# Minibinder design against bacterial ribosomal protein bL21

The target is the bacterial large ribosomal subunit protein bL21.

Target sequence: MYIVFEKDGFQYVADKGDVLKLQKIDVPEGEKIIIDKVLLLKDNDNVEIGKPYIEGVKLEAEVVEHGHDPTIIVYKYKRRKNYRRKKGHRQLYTRVKITNVLREE

Starting binder: EEEEEEAERALRRVFRRISRRTLRKLIELLSEYEDLSLIEALIKIAQKIDEKEYALAIANLLEAAQISENMTARIAIEEIREFLRSQ

All structures and binding effects here are computational predictions, not experimental measurements.

## Step 1

The binder edits are R to N at position 17, A to D at position 46 and I to Y at position 49. R17 grazes target Q11, A46 packs against target V47, and both A46 and binder I49 make backbone hydrogen bonds to target K42.

The calculation strongly disfavors the variant and finds no reliable pose. A charge beside the nonpolar V47 may be costly, but the edits cannot be separated.

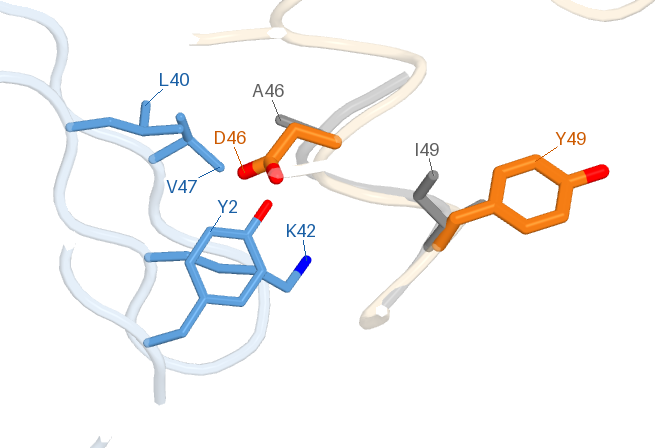
A to D at 46 and I to Y at 49, overlaid on the earlier pose near target Y2, L40, K42 and V47, with old side chains gray, new ones orange and target residues blue. Dashes in these pictures mark polar contacts in a single prediction; only those that persist from model to model count as bonds in the text.

## Step 2

Again from the starting binder, the edits are A to D at position 46, L to M at position 62 and E to K at position 63. A46 contacts target K42 and V47, while L62 and E63, in helix 4, rest on target I49 and P52 respectively.

Binding is predicted to weaken sharply, and the binder cannot be placed with confidence. D46 is shared with step 1, making it a suspect, though K63 might also be repelled by target K51.

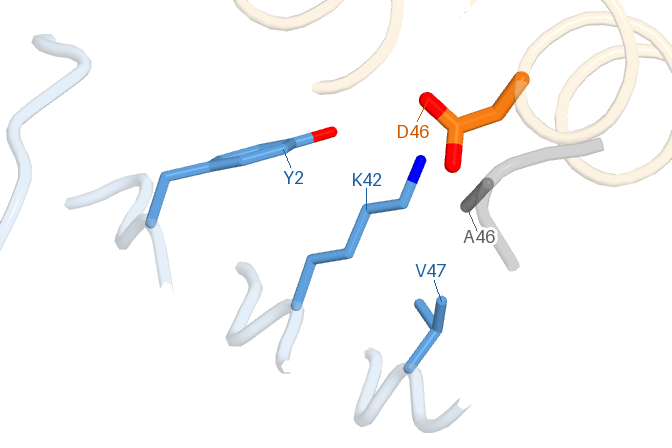
A to D at 46, with target Y2, K42 and V47.

## Step 3

The edits are D to N at position 50, I to M at position 58 and Q to N at position 66. Binder D50 forms a salt bridge with target K42, and I58 brushes target L40. Q66 lies against target K51 and hydrogen-bonds to the backbone of G50.

The predicted effect is strongly negative, with no dependable complex. Neutral N50 cannot form a salt bridge, and the shorter N66 may not reach G50.

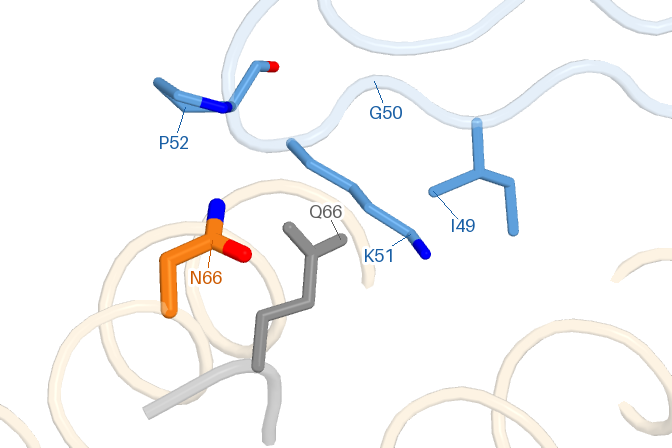
Q to N at 66, with target I49, G50, K51 and P52.

## Step 4

This step combines R to A at position 17, I to V at position 43 and L to W at position 62. R17 hardly meets target Q11, whereas binder I43 and L62 both pack against target I49.

The variant is expected to be a much weaker binder, and its placement is uncertain. Shrinking one side chain while enlarging the other plausibly spoils their fit around target I49.

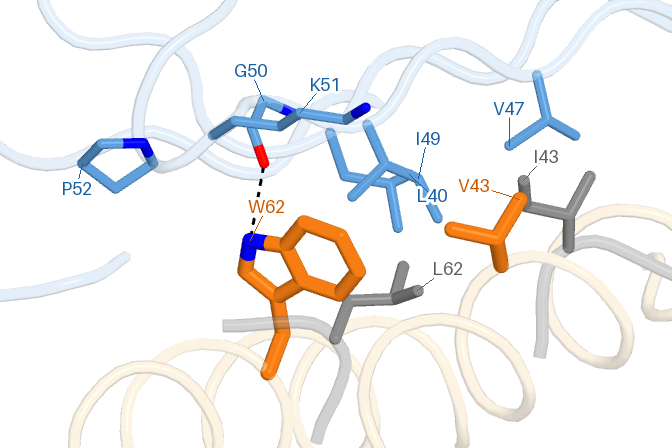
L to W at 62 and I to V at 43, with target L40, V47 and I49 to P52.

## Step 5

The edits are A to E at position 46, I to G at position 58 and Q to Y at position 66. A46 meets target K42 and V47, I58 skims target L40, and Q66 contacts target G50 and K51.

The modelled interaction gets far weaker, leaving no trustworthy pose. Glycine may destabilize helix 4, E46 brings another charge toward V47, and tyrosine lacks the amide of Q66.

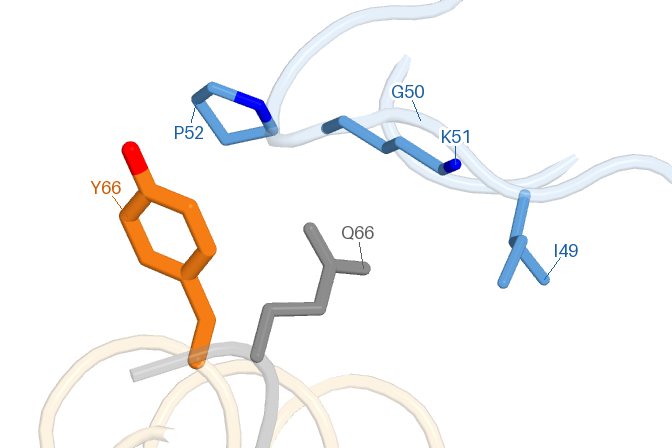
Q to Y at 66, overlaid on the earlier pose beside target I49 to P52.

## Step 6

Here the edits are D to S at position 50, K to Q at position 52 and I to K at position 58. Binder D50 pairs with target K42. K52 pairs with target D18 and lies across Y2 and V13, while I58 only grazes target L40.

This combination is heavily disfavored by the calculation, and no convincing complex emerges. Removing both salt bridges is a likely cause, although a charge at the nonpolar position 58 could contribute.

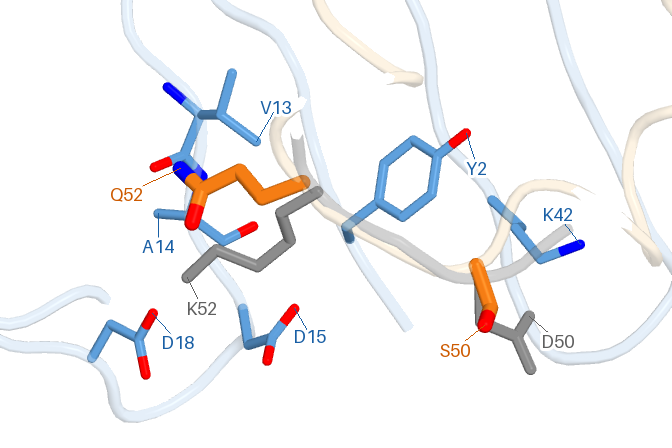
K to Q at 52 and D to S at 50, overlaid on the earlier pose near target Y2, V13, D15, D18 and K42.

## Step 7

The edits, all in helix 4, are K to E at position 52, L to I at position 56 and A to L at position 59. K52 contacts target Y2, V13 and D18, L56 touches target Q11, and A59 sits against target V4 and L40.

Predicted binding weakens greatly, and the pose is unreliable. E52 would face the like-charged D18, and leucine may not fit the space occupied by A59.

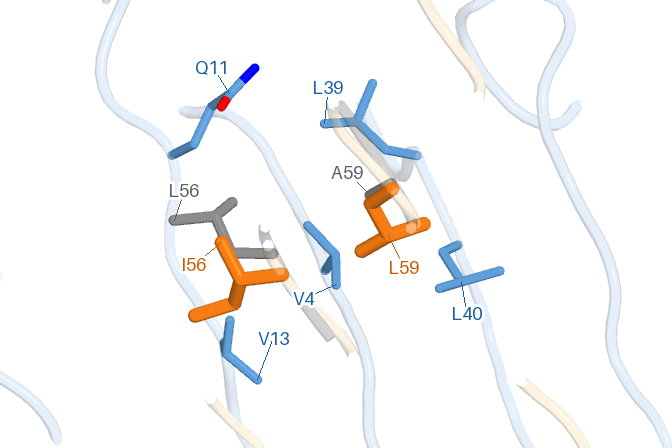
A to L at 59 and L to I at 56, overlaid on the earlier pose near target V4, Q11, V13, L39 and L40.

## Step 8

The edits are E to L at position 3, I to K at position 39 and L to I at position 62. Binder E3 has no steady target contact, I39 brushes target I49, and L62 packs against that same residue.

The predicted effect is positive, so this becomes the best design so far. K39 and I62 both pack on target I49, L3 remains without a lasting contact, and binder L56 now also reaches target V13. Lysine's long hydrocarbon stem may help cover I49 despite the like charge of nearby target K51, but no single edit can be credited.

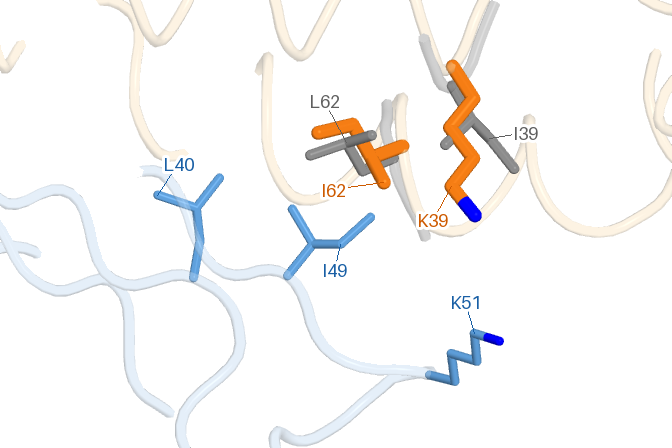
L to I at 62 and I to K at 39, with target L40, I49 and K51.

## Step 9

The only edit is L to I at position 56, where the binder's leucine rests on target Q11 and V13.

The modelled interaction gets stronger, and the edit is kept. I56 retains both contacts and adds target Y12, so branching closer to the backbone seems to suit this strand. The loss in step 7 therefore probably came from E52 or L59, although the background differs.

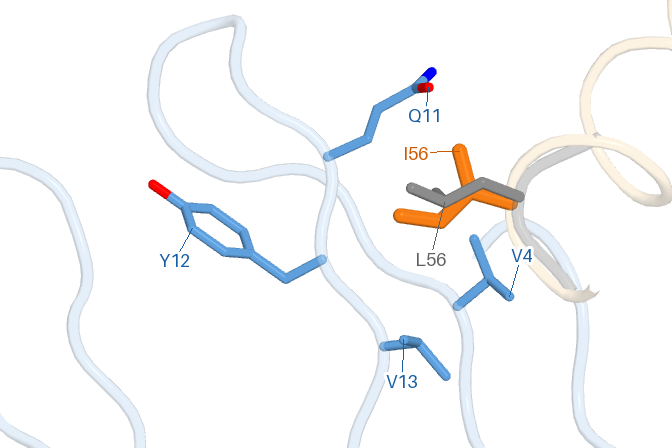
L to I at 56, with target V4, Q11, Y12 and V13.

## Step 10

The edits are K to R at position 39, I to V at position 49 and N to R at position 60. Binder K39 lies near target K51, binder I49 makes a backbone hydrogen bond to target K42, and N60 hydrogen-bonds to target Q11.

Against the best design so far, the variant is predicted to weaken binding severely and has no well-defined pose. Arginine may be too long to reproduce the bond from N60 to Q11, though the other edits remain suspects.

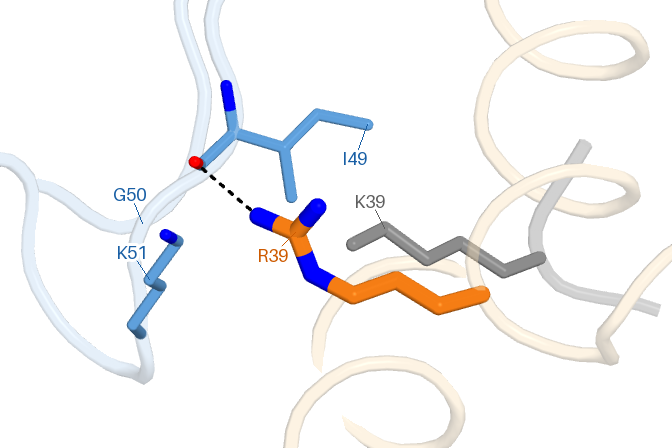
K to R at 39, with target I49, G50 and K51.

## Step 11

The single edit is L to F at position 29, a helix 2 residue with no steady target contact.

The calculation favors it, and it joins the best design so far. F29 makes no lasting contact either, so the interface does not explain the gain. Better packing within the binder is one possibility.

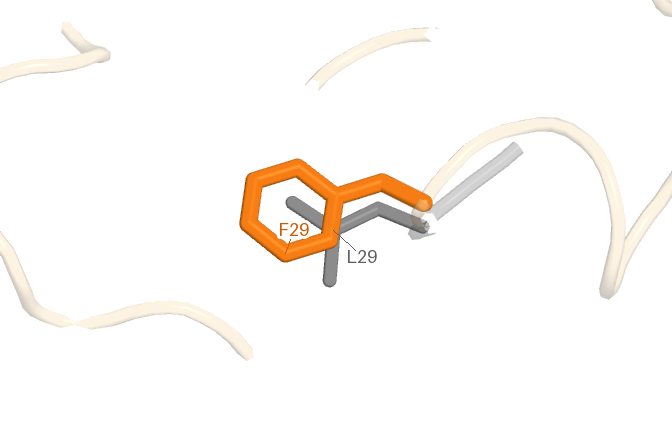
L to F at 29, with no target residue close enough to draw.

## Step 12

The edits are E to G at position 1, E to K at position 8 and R to L at position 12. None of these binder residues consistently touches the target.

The result is expected to be a stronger binder, and all three edits carry forward. The new residues also lack steady contacts, so the benefit is presumably indirect, perhaps through overall charge or the stability of helix 1.

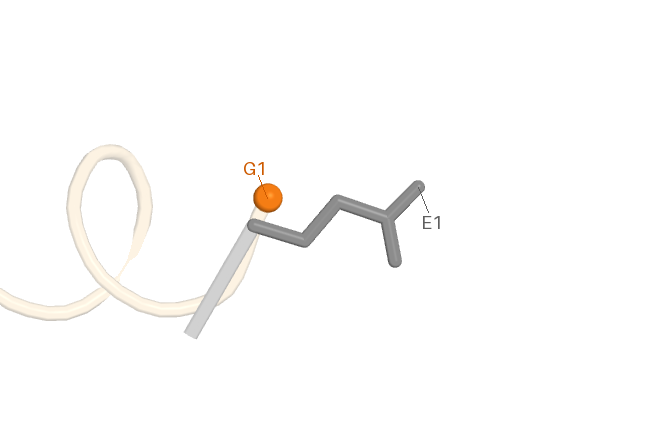
E to G at 1, with no target residue close enough to draw.

## Step 13

The edits are A to Y at position 46, I to L at position 58 and I to A at position 62. A46 contacts target K42 and V47, I58 grazes target Y2 and L40, and I62 packs on target I49.

The calculation strongly disfavors this set. Y46 keeps the old contacts and adds target L40, A62 still touches target I49, and L58 has no steady contact. Binder Q47 trades target K42 and V47 for D45, and I43 loses target I49. Binder I49 and E51 gain backbone hydrogen bonds to target K42 and Y2, respectively. The bulky tyrosine may displace helix 3, with the new contacts failing to compensate.

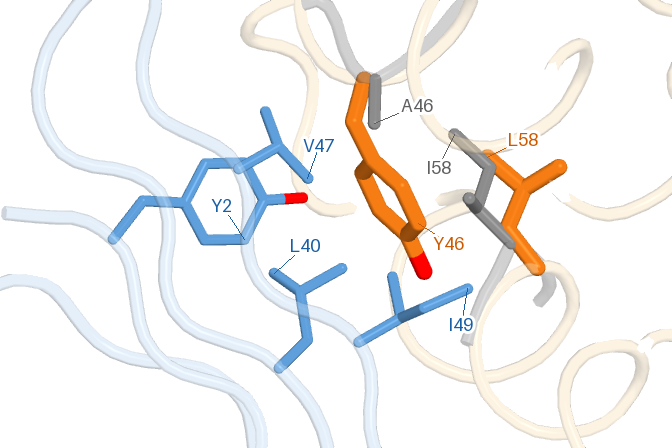
A to Y at 46 and I to L at 58, with target Y2, L40, V47 and I49.

## Step 14

This step makes K to N at position 39, I to L at position 49 and A to M at position 55. Binder K39 now only skims target I49, and binder I49 lightly touches target Y2 and K42. A55 packs against target Y2 and V13.

The predicted effect is large and negative. N39 has no steady contact, and M55 merely brushes target Y2, V4, L40 and K42. Binder L49 and D50 gain backbone hydrogen bonds to target K42 and Y2, respectively, but Q66 loses its bond to target G50. Methionine may prop helix 4 away from a surface that alanine fits closely.

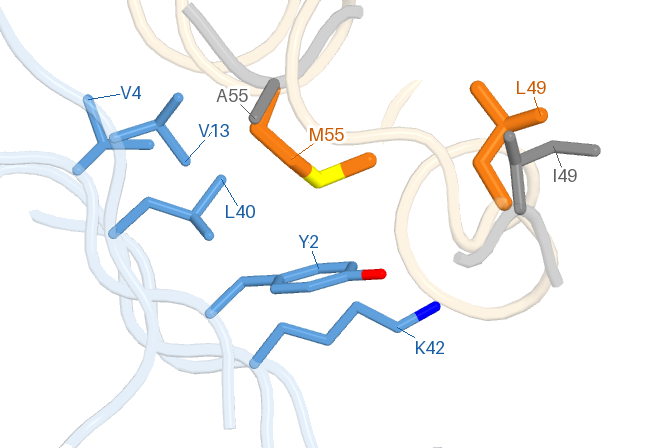
A to M at 55 and I to L at 49, with target Y2, V4, V13, L40 and K42.

## Step 15

The edits are A to R at position 46, D to G at position 50 and E to S at position 63. A46 contacts target K42 and V47, D50 forms the salt bridge to K42, and E63 rests on target P52.

The modelled interaction becomes much weaker, with no credible pose. Placing a positive charge near K42 while removing its acidic partner is a plausible cause.

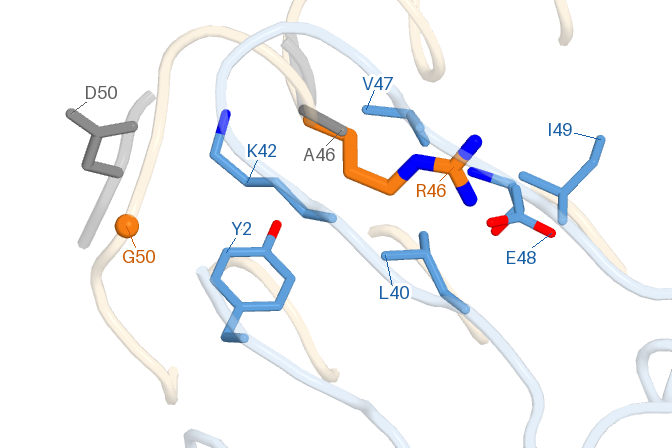
A to R at 46 and D to G at 50, overlaid on the earlier pose near target Y2, L40, K42 and V47 to I49.

## Step 16

The lone edit is K to I at position 39, restoring the starting residue. The binder's lysine only grazes target I49.

This is predicted to weaken binding drastically, and no reliable pose remains. Position 39 therefore matters in this background, which so light a contact does not explain. Lysine may support helix 3 or suit a partly exposed site better than isoleucine.

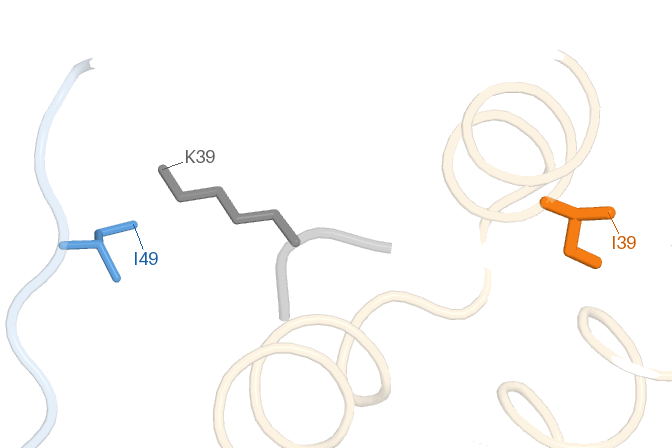
K to I at 39, overlaid on the earlier pose beside target I49.

## The resulting design and what the target favors

The best design overall comes from step 12 and carries the edits of steps 8, 9, 11 and 12. It is expected to be a much stronger binder than the start, and its interface is modelled with confidence.

Final binder: GELEEEAKRALLRVFRRISRRTLRKLIEFLSEYEDLSLKEALIKIAQKIDEKEYAIAIANLIEAAQISENMTARIAIEEIREFLRSQ

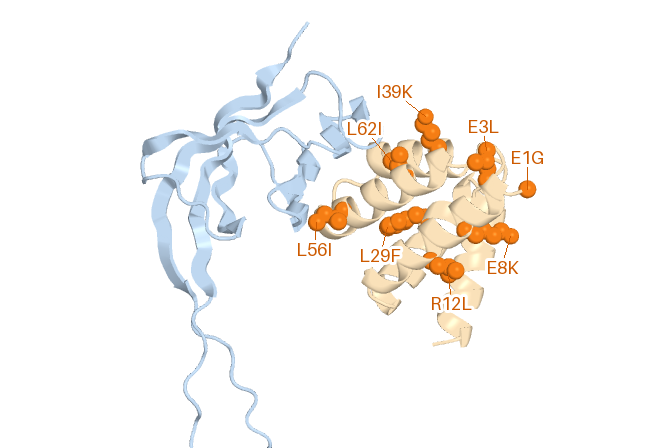
The whole final complex, with the target pale blue, the binder pale orange and side chains that differ from the start as orange spheres.

The predictions favor close nonpolar packing by helices 3 and 4. Small residues fit at binder A46 against target V47, A55 against Y2 and V13, and A59 against V4, L39 and L40. Isoleucine suits position 56, on target Q11, Y12 and V13, and positions 43 and 62, on target I49.

Polar partners surround this packing. Binder D50 pairs with target K42, and K52 with target D15 and D18. N60 hydrogen-bonds to target Q11 and Q66 to the backbone of G50. A46 and Q47 make backbone hydrogen bonds to K42, and E63 rests on P52.

The calculations argue against enlarging the three alanines, removing or reversing the salt-bridge charges, and replacing N60 or Q66, though each of these was tested only alongside other edits. The support from single edits is for I56 over leucine, F29 over leucine and K39 over isoleucine. The last two show that positions with little or no target contact can still change predicted binding.